# Shaping a nanobody interface against a CdiI immunity protein

The starting design is a nanobody whose three CDR loops rest on a largely helical, acidic face of the target, a CdiI immunity protein domain-containing protein.

Target sequence: MIKLMPDYQCFPLWEYDEFGLVANLNPEDLPISKVLIDKLILWSDMYDETLCLDDPINSAFKSIQDERKFKLLGSELFDLLREELTGQYDVIYQS

Starting nanobody: EVQLVESGGGVVQPGGSLRLSCAASGFTLRFYAIYWYRQAAGIERELIASIFSRRLIRYVDSVKGRFTISRDNSENTMYLQMNSLRAEDTGLYYCAAGDITRRDPEPDYWGQGTLVTVSS

Modelled complex:
Amino acid sequence: MIKLMPDYQCFPLWEYDEFGLVANLNPEDLPISKVLIDKLILWSDMYDETLCLDDPINSAFKSIQDERKFKLLGSELFDLLREELTGQYDVIYQS
Amino acid sequence: EVQLVESGGGVVQPGGSLRLSCAASGFTLRFYAIYWYRQAAGIERELIASIFSRRLIRYVDSVKGRFTISRDNSENTMYLQMNSLRAEDTGLYYCAAGDITRRDPEPDYWGQGTLVTVSS
């Protein structure tokens, strides 16, 4: 099972098995298209832009419009991941 | 009202360097794809560099290793550092911007251009 979930300074893909978290997955190691790999990297970089290193609890998007763009891309990525990984991985999304 | 204003063009000798700037107003560089194009006399405008995010930066082969695109979100400004300039780099240089959520690769906004002349 693969979870699509953004987190700071890591890949937004997490492998789980029956015992819990297995790995933070590099998108380039998955059998997915280059376009999808690039979109996952873009999405991760968008999330990293919110990180305030000196005050991480106050990390946030600069505007509601930016947050909406992020969520729209996240939903698209979830659909693309499910489609391209059909028959190989179950995919879940945690925004 | 989105505006892109280029600066930093000029005359330089072969092997020299220039740094082009593109100041953005009316939008935040965050979550915009930024492009540099150039147009030599008698040639169509060509894309030479783009930056979508920190890890998604592209160059055409003719400028790889010589040119570096970057942006400073705190100053809302994009840069093109050009090193080891050659006569064939002479042309009008444009910055451009496009919303990264669009599937269309065409930029939405364009600057007016800044002239770079490489001659001895």

Every structure and outcome here is computed, with nothing measured in a lab. Numbering runs sequentially along each chain rather than by an antibody scheme. Swapped residues always belong to the binder, and the partners they touch to the target.

In CDR1, Arg30 pairs with target Glu49, while Phe31 lies against target Met46, Phe61 and Asp66. CDR2 presents three arginines to target Asp38, Asp45 and Asp48, and CDR3 reaches target Leu42, Met46 and Lys69.

## The three loops on the helical face

Step 1 is Phe52Ile/Leu56Asn/Ile100Met. Phe52 only grazes target Leu42, Leu56 rests on Asp38, Ile41 and Leu42, and Ile100 covers Leu42 and Met46. Predicted binding is stronger, so all three swaps are kept. The nanobody shifts: Ile52 meets Asp38, Asn56 hydrogen-bonds to it, and Met100 lies across Asp38, Lys39 and Leu42. Binder Ser53 also moves its hydrogen bond from Asp45 to Asp38. Gathering donors around this carboxylate may explain the gain, though no swap is isolated.

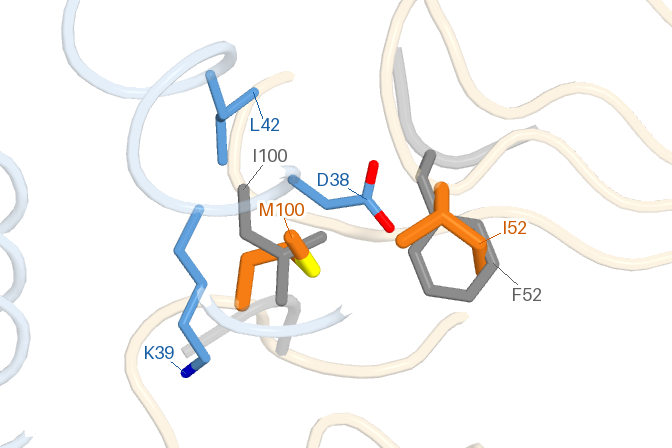
Ile100Met and Phe52Ile near target Asp38, Lys39 and Leu42, with the old binder laid onto the new pose, old side chains gray, new ones orange and target residues blue. The close-ups each come from a single predicted structure, whose polar contacts are dashed; the text counts only contacts that most of the models share.

Step 2 tries Arg30Met/Ser53Asn/Arg58Asn. Arg30 touches target Met46 and pairs with Glu49, Ser53 bonds to Asp38 and touches Ile41, and Arg58 by now has no steady partner. The predicted effect is positive, and this becomes the best design so far. Met30 reaches Phe61 and Asp66, while Asn53 bonds to both the side chain and backbone of Asp38 and rests on Ile41 and Leu42. Binder Arg54 gains hydrogen bonds to Ser44 and Asp45. Nonpolar packing and a richer bond network plausibly outweigh the lost Glu49 salt bridge.

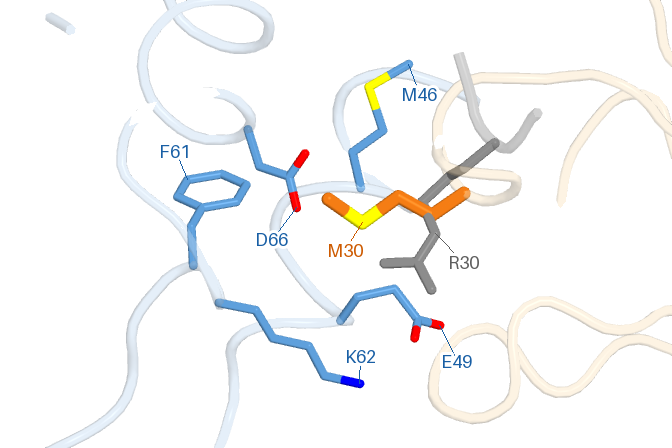
Arg30Met beside target Met46, Glu49, Phe61 and Asp66.

Step 3 makes Thr28Ser/Gly98Ala. Thr28 hydrogen-bonds to target Asp66, and Gly98 has no lasting contact. The pair is predicted to be beneficial and is carried forward. Ser28 only brushes Asp66 and Ala98 stays off the target, but binder Met30 trades Glu49 for Met46 and binder Pro105 settles against Lys39. The contacts give no clear explanation, although alanine may restrain CDR3 better than flexible glycine.

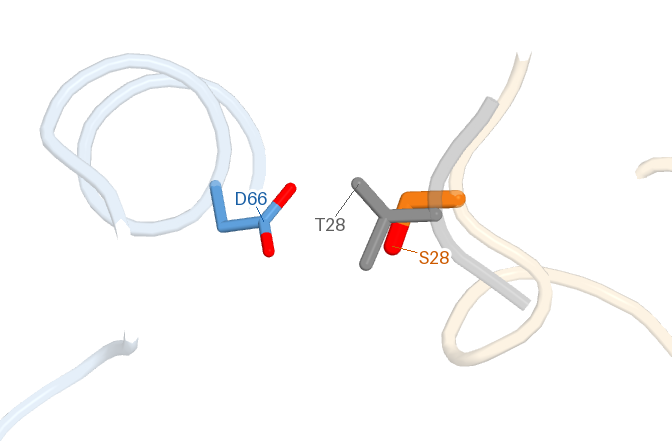
Thr28Ser next to target Asp66.

Step 4 is Ser28Thr/Met30Asn/Met100Pro. Ser28 skims target Asp66, Met30 sits on Met46, Phe61 and Asp66, and Met100 spans Asp38, Lys39 and Leu42. Predicted binding is much weaker, so the step 3 design stays. Thr28 recovers its hydrogen bond, but Asn30 touches only Glu49, and Pro100 leaves Asp38 and Lys39 for Met46 and Leu73. Losing the reach of both methionines is a likely cost, and proline may also distort the loop.

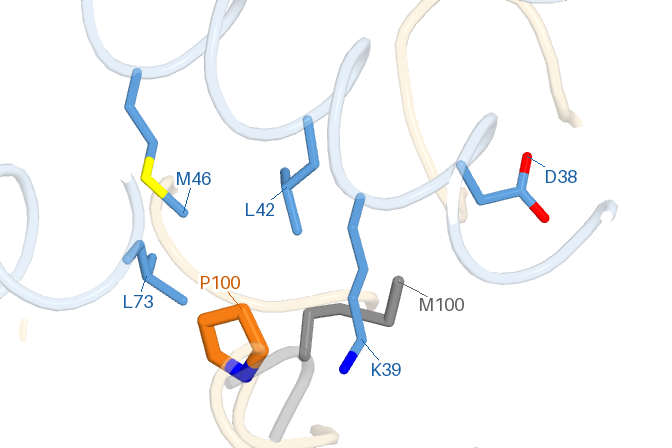
Met100Pro among target Asp38, Lys39, Leu42, Met46 and Leu73.

## CDR2 and the acidic patch

Step 5 brings Ser28Tyr/Ile52Tyr/Arg54His. Ser28 is at the edge of target Asp66, and Ile52 leans on Asp38. Arg54 lies on Ile41, bonds to Ser44, and holds Asp45 through both a salt bridge and a backbone hydrogen bond. The predicted effect is strongly negative, and the swaps are dropped. The variant cannot be placed reliably, so its contacts are unknown. Short, mostly uncharged histidine is probably a poor substitute for arginine, and the tyrosines may add crowding.

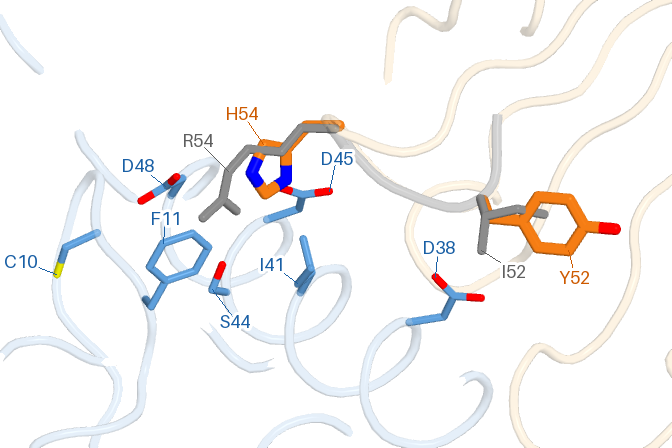
Arg54His and Ile52Tyr laid onto the earlier design's pose, near target Asp38, Ile41, Ser44 and Asp45.

Step 6 tests Met30Lys/Arg55Leu. Met30 occupies the target's Met46 and Phe61 patch, while Arg55 lies along Phe11 and Ile41 and pairs with Glu28. This is expected to be a far weaker binder and is set aside. Lys30 forms salt bridges with Glu49 and Asp66 but leaves the nonpolar patch. Leu55 keeps the packing but cannot pair with Glu28. The new, probably exposed salt bridges apparently fail to repay these losses.

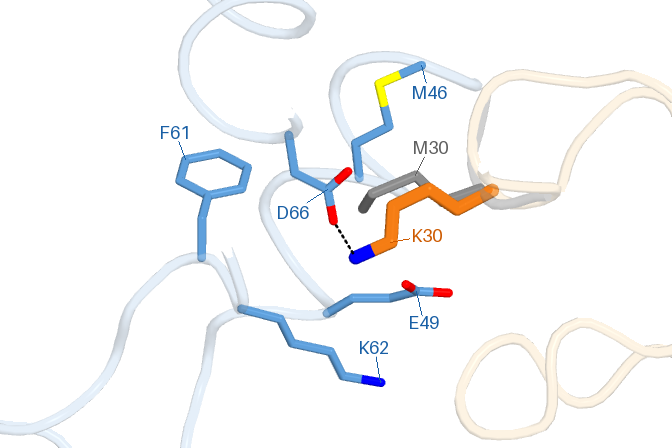
Met30Lys with target Met46, Glu49, Phe61 and Asp66.

Step 7 is Ile52His/Arg54Thr/Arg102Trp. Ile52 touches target Asp38, Arg54 grips Ser44 and Asp45, and Arg102 bonds to Lys39 through its backbone. The combination is predicted to be highly deleterious and is not kept. Trp102 spreads over Leu73, Glu76, Leu77 and Leu80, yet His52 hardly makes contact and Thr54 bonds to Asp45 without a charge to offer. Binder Arg55 also loses Glu28. Extra CDR3 packing seems unable to make up for a loosened CDR2.

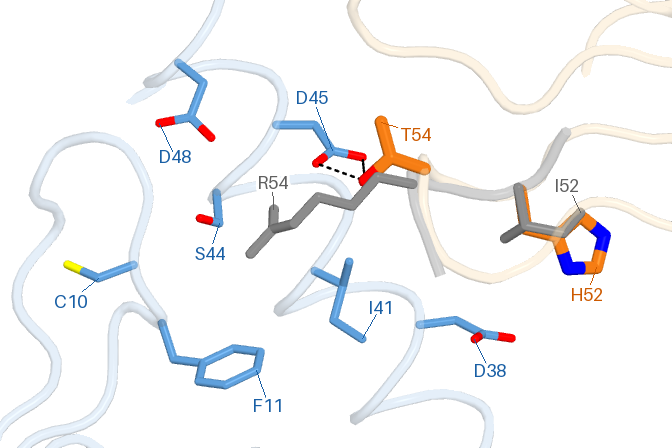
Arg54Thr and Ile52His facing target Asp38, Ile41, Ser44 and Asp45.

Step 8 tries Ile52Tyr/Arg54Leu/Arg103Leu. Ile52 and Arg54 sit at target Asp38 and Asp45 as before, and Arg103 lightly brushes Val35, Lys39, Leu80 and Glu83. Predicted binding is far weaker, leaving the best design so far unchanged. In a shifted pose, Leu54 moves to Glu49, Tyr52 and Leu103 make only glancing contacts, and binder Asn53 loses both bonds to Asp38. This again suggests that the acidic patch suits Arg54, although position 52 has changed alongside it each time.

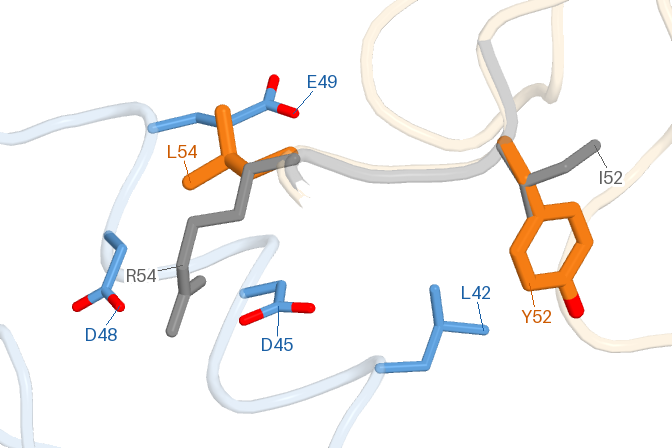
Arg54Leu and Ile52Tyr near target Leu42, Asp45 and Glu49, with the old binder laid onto the new pose.

Step 9 makes Asn56Lys/Arg103Asp. Asn56 hydrogen-bonds to target Asp38, and Arg103 has only its light contacts. The predicted effect is sharply negative, so neither swap stays. Lys56 forms a salt bridge with Asp38, but binder Asn53 loses its bond to that side chain. Asp103 has no steady partner, and binder Arg102 and Pro105 let go of Lys39. Lysine may be displacing a well-placed donor, with the disturbance in CDR3 possibly adding to the cost.

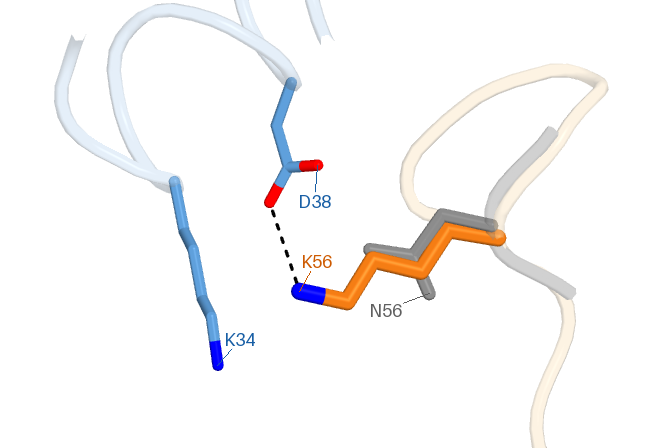
Asn56Lys beside target Lys34 and Asp38.

## The Met46 patch and the Glu28 edge

Step 10 is Met30Trp/Phe31Tyr/Arg103Glu. Met30 contacts target Met46, Phe61 and Asp66, Phe31 contacts Met46, Asp66 and Lys69, and Arg103 is peripheral. The set is predicted to be neutral, and the step 3 design remains the base. Trp30 keeps methionine's partners and adds a hydrogen bond to the Met46 backbone. Tyr31 retains Met46 and Lys69, while Glu103 stays marginal. The patch appears to have room for larger aromatics, with no evident net benefit.

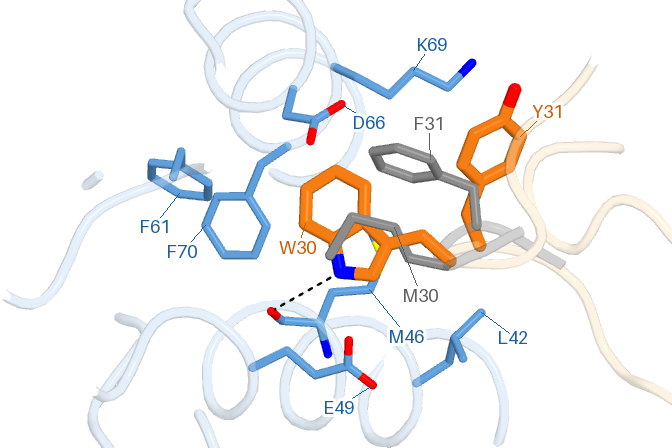
Met30Trp and Phe31Tyr against target Met46, Phe61, Asp66 and Lys69.

Step 11 tests Met30Leu/Asn53Ser/Met100Leu. Met30 is on the same patch, Asn53 holds target Asp38 by side chain and backbone, and Met100 covers Asp38, Lys39 and Leu42. The variant is expected to be a weaker binder and is dropped. Leu30 keeps the patch, but the pose shifts, taking Ser53 to Asp45 and Leu100 to Met46. Binder Arg54 loses Ile41 and Ser44. Slipping away from Asp38 is the likely problem.

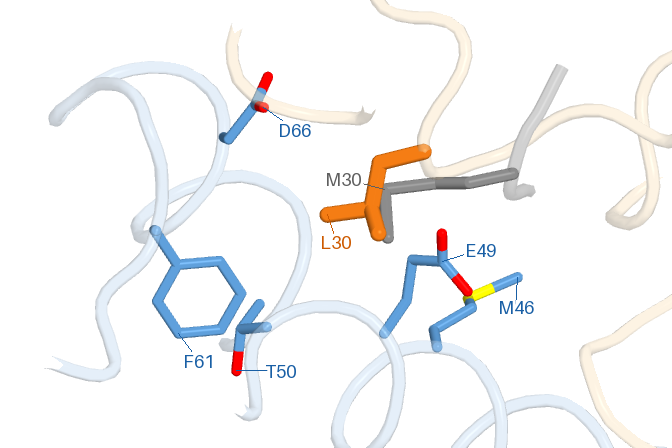
Met30Leu among target Met46, Glu49, Thr50, Phe61 and Asp66.

Step 12 brings Arg55Lys/Arg102Lys. Arg55 rests on target Phe11 and Ile41 and pairs with Glu28, and the Arg102 backbone bonds to Lys39. Predicted binding is about the same, and the swaps are not adopted. The lysines reproduce these contacts. That fits a need for a long, positive side chain at 55, and a bond at 102 that depends little on the side chain.

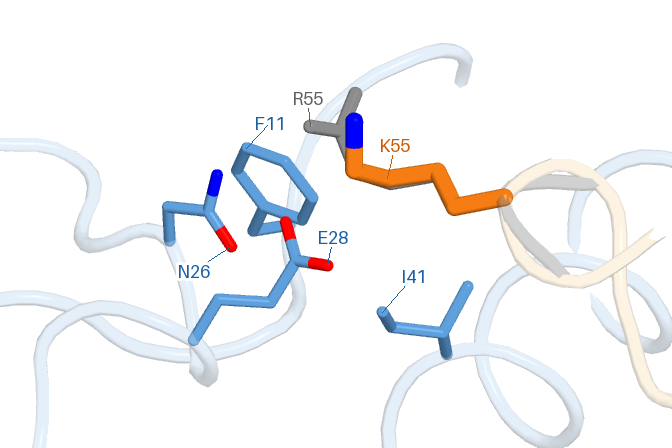
Arg55Lys near target Phe11, Asn26, Glu28 and Ile41.

Step 13 is Phe31Tyr/Arg55Asn/Asn56Lys. Phe31 lies on target Met46, Asp66 and Lys69, Arg55 reaches Phe11, Ile41 and Glu28, and Asn56 bonds to Asp38. These swaps are predicted to be strongly deleterious and are discarded. Tyr31 sits as it does in the neutral step 10, which points suspicion at CDR2. There Asn55 keeps only Ile41, and Lys56 again pairs with Asp38 while binder Asn53 loses its bond to that carboxylate.

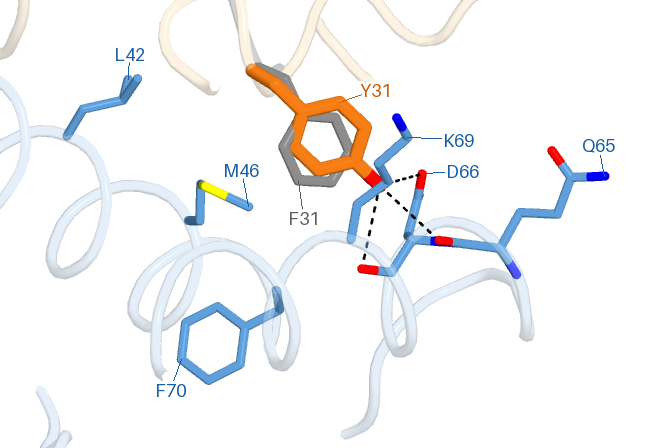
Phe31Tyr beside target Met46, Asp66, Lys69 and Phe70.

## The helix from Asp38 to Asp45

Step 14 tries Asn53Val/Arg102Trp/Arg103Lys. Asn53 bonds to target Asp38, Arg102 bonds to Lys39, and Arg103 skims the surface nearby. Predicted binding is much weaker, so nothing is carried forward. Val53, whose side chain cannot hydrogen-bond, ends up at Asp45 as the pose shifts, and binder Arg54 slides toward Glu49. Trp102 finds Leu73, Glu76 and Leu77, while Lys103 has no stable contact. As in step 11, removing Asn53 accompanies a slip along the helix, suggesting that its amide holds the loop in register.

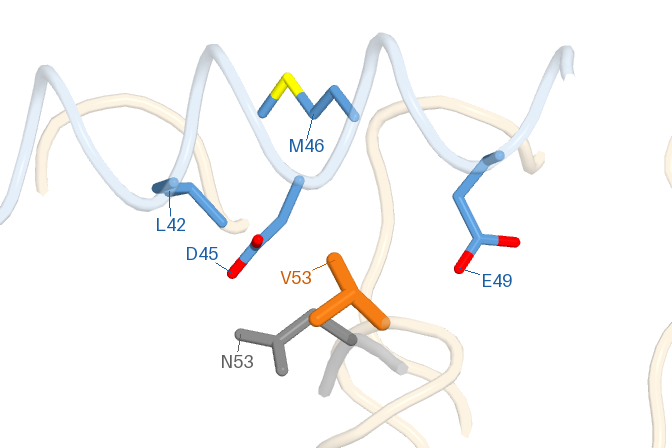
Asn53Val near target Leu42, Asp45, Met46 and Glu49, with the old binder laid onto the new pose.

Step 15 makes Asn56Arg/Arg103Asp. Asn56 donates a hydrogen bond to target Asp38, and Arg103 hovers near Lys39 and Glu83. The predicted effect is strongly negative, and the pair is rejected. Arg56 pairs with Asp38 and Asp103 with Lys39, yet binder Asn53 and Arg102 each lose a hydrogen bond to those same residues. A long cation at 56 seems to disrupt the network despite the complementary charge, though it is never tested alone.

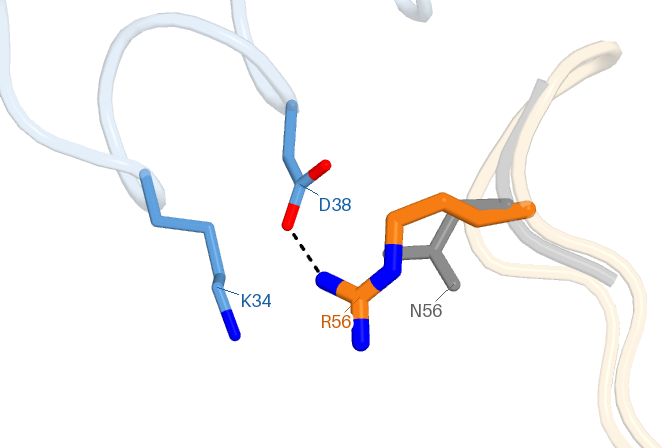
Asn56Arg next to target Lys34 and Asp38.

Step 16 is Met30Tyr/Arg54Tyr/Met100Arg. Met30 sits by target Met46 and Phe61, Arg54 holds Ser44 and Asp45, and Met100 lies over Asp38, Lys39 and Leu42. This is expected to be a much weaker binder and is not kept. No dependable pose emerges, so any reason is tentative. Tyr54 cannot form the Asp45 salt bridge, and Arg100 could bring a positive charge close to Lys39.

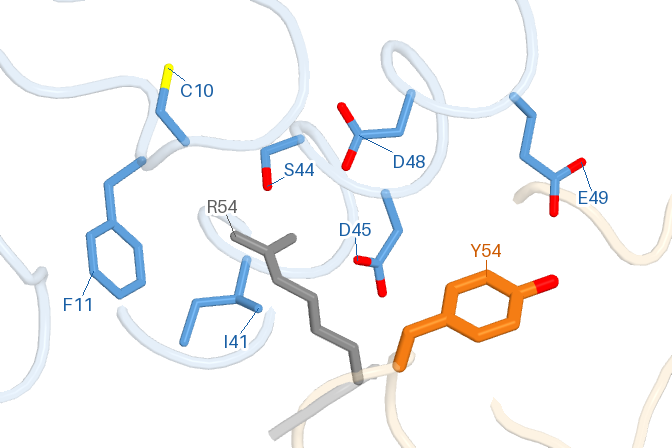
Arg54Tyr laid onto the earlier design's pose, near target Ile41, Ser44, Asp45 and Asp48.

## What this target wants from a binder

The best design overall comes from step 3 and carries Thr28Ser/Arg30Met/Phe52Ile/Ser53Asn/Leu56Asn/Arg58Asn/Gly98Ala/Ile100Met. Its predicted binding is much stronger than that of the start, with moderate confidence in the modelled interface.

Final sequence: EVQLVESGGGVVQPGGSLRLSCAASGFSLMFYAIYWYRQAAGIERELIASIINRRNINYVDSVKGRFTISRDNSENTMYLQMNSLRAEDTGLYYCAAADMTRRDPEPDYWGQGTLVTVSS

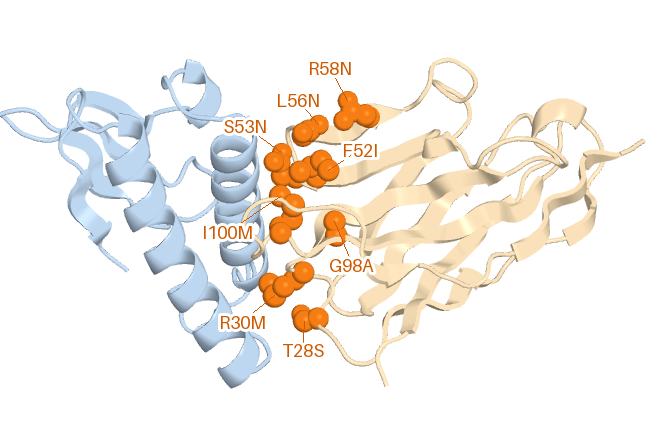
The whole final complex, with the target pale blue, the binder pale orange and side chains that differ from the start as orange spheres.

Because the swaps come in groups, preferences at single positions are inferences. The predictions favor a CDR2 that meets target Asp38 with neutral amides at binder positions 53 and 56, supported by Ile52. They favor positive charge at binder 54, where arginine engages Ser44 and Asp45, and at 55, where arginine or lysine crosses Phe11 and Ile41 to reach Glu28.

On either side, the predictions favor nonpolar packing: methionine or tryptophan at binder 30 against Met46 and Phe61, an aromatic at 31, and methionine at 100 over Lys39 and Leu42. They argue against replacing Asn53 or Arg54, placing a long cation at 56, removing the charge at 55, or putting asparagine or lysine at 30. Extra salt bridges or CDR3 packing bring no predicted gain when the CDR2 network is lost in exchange.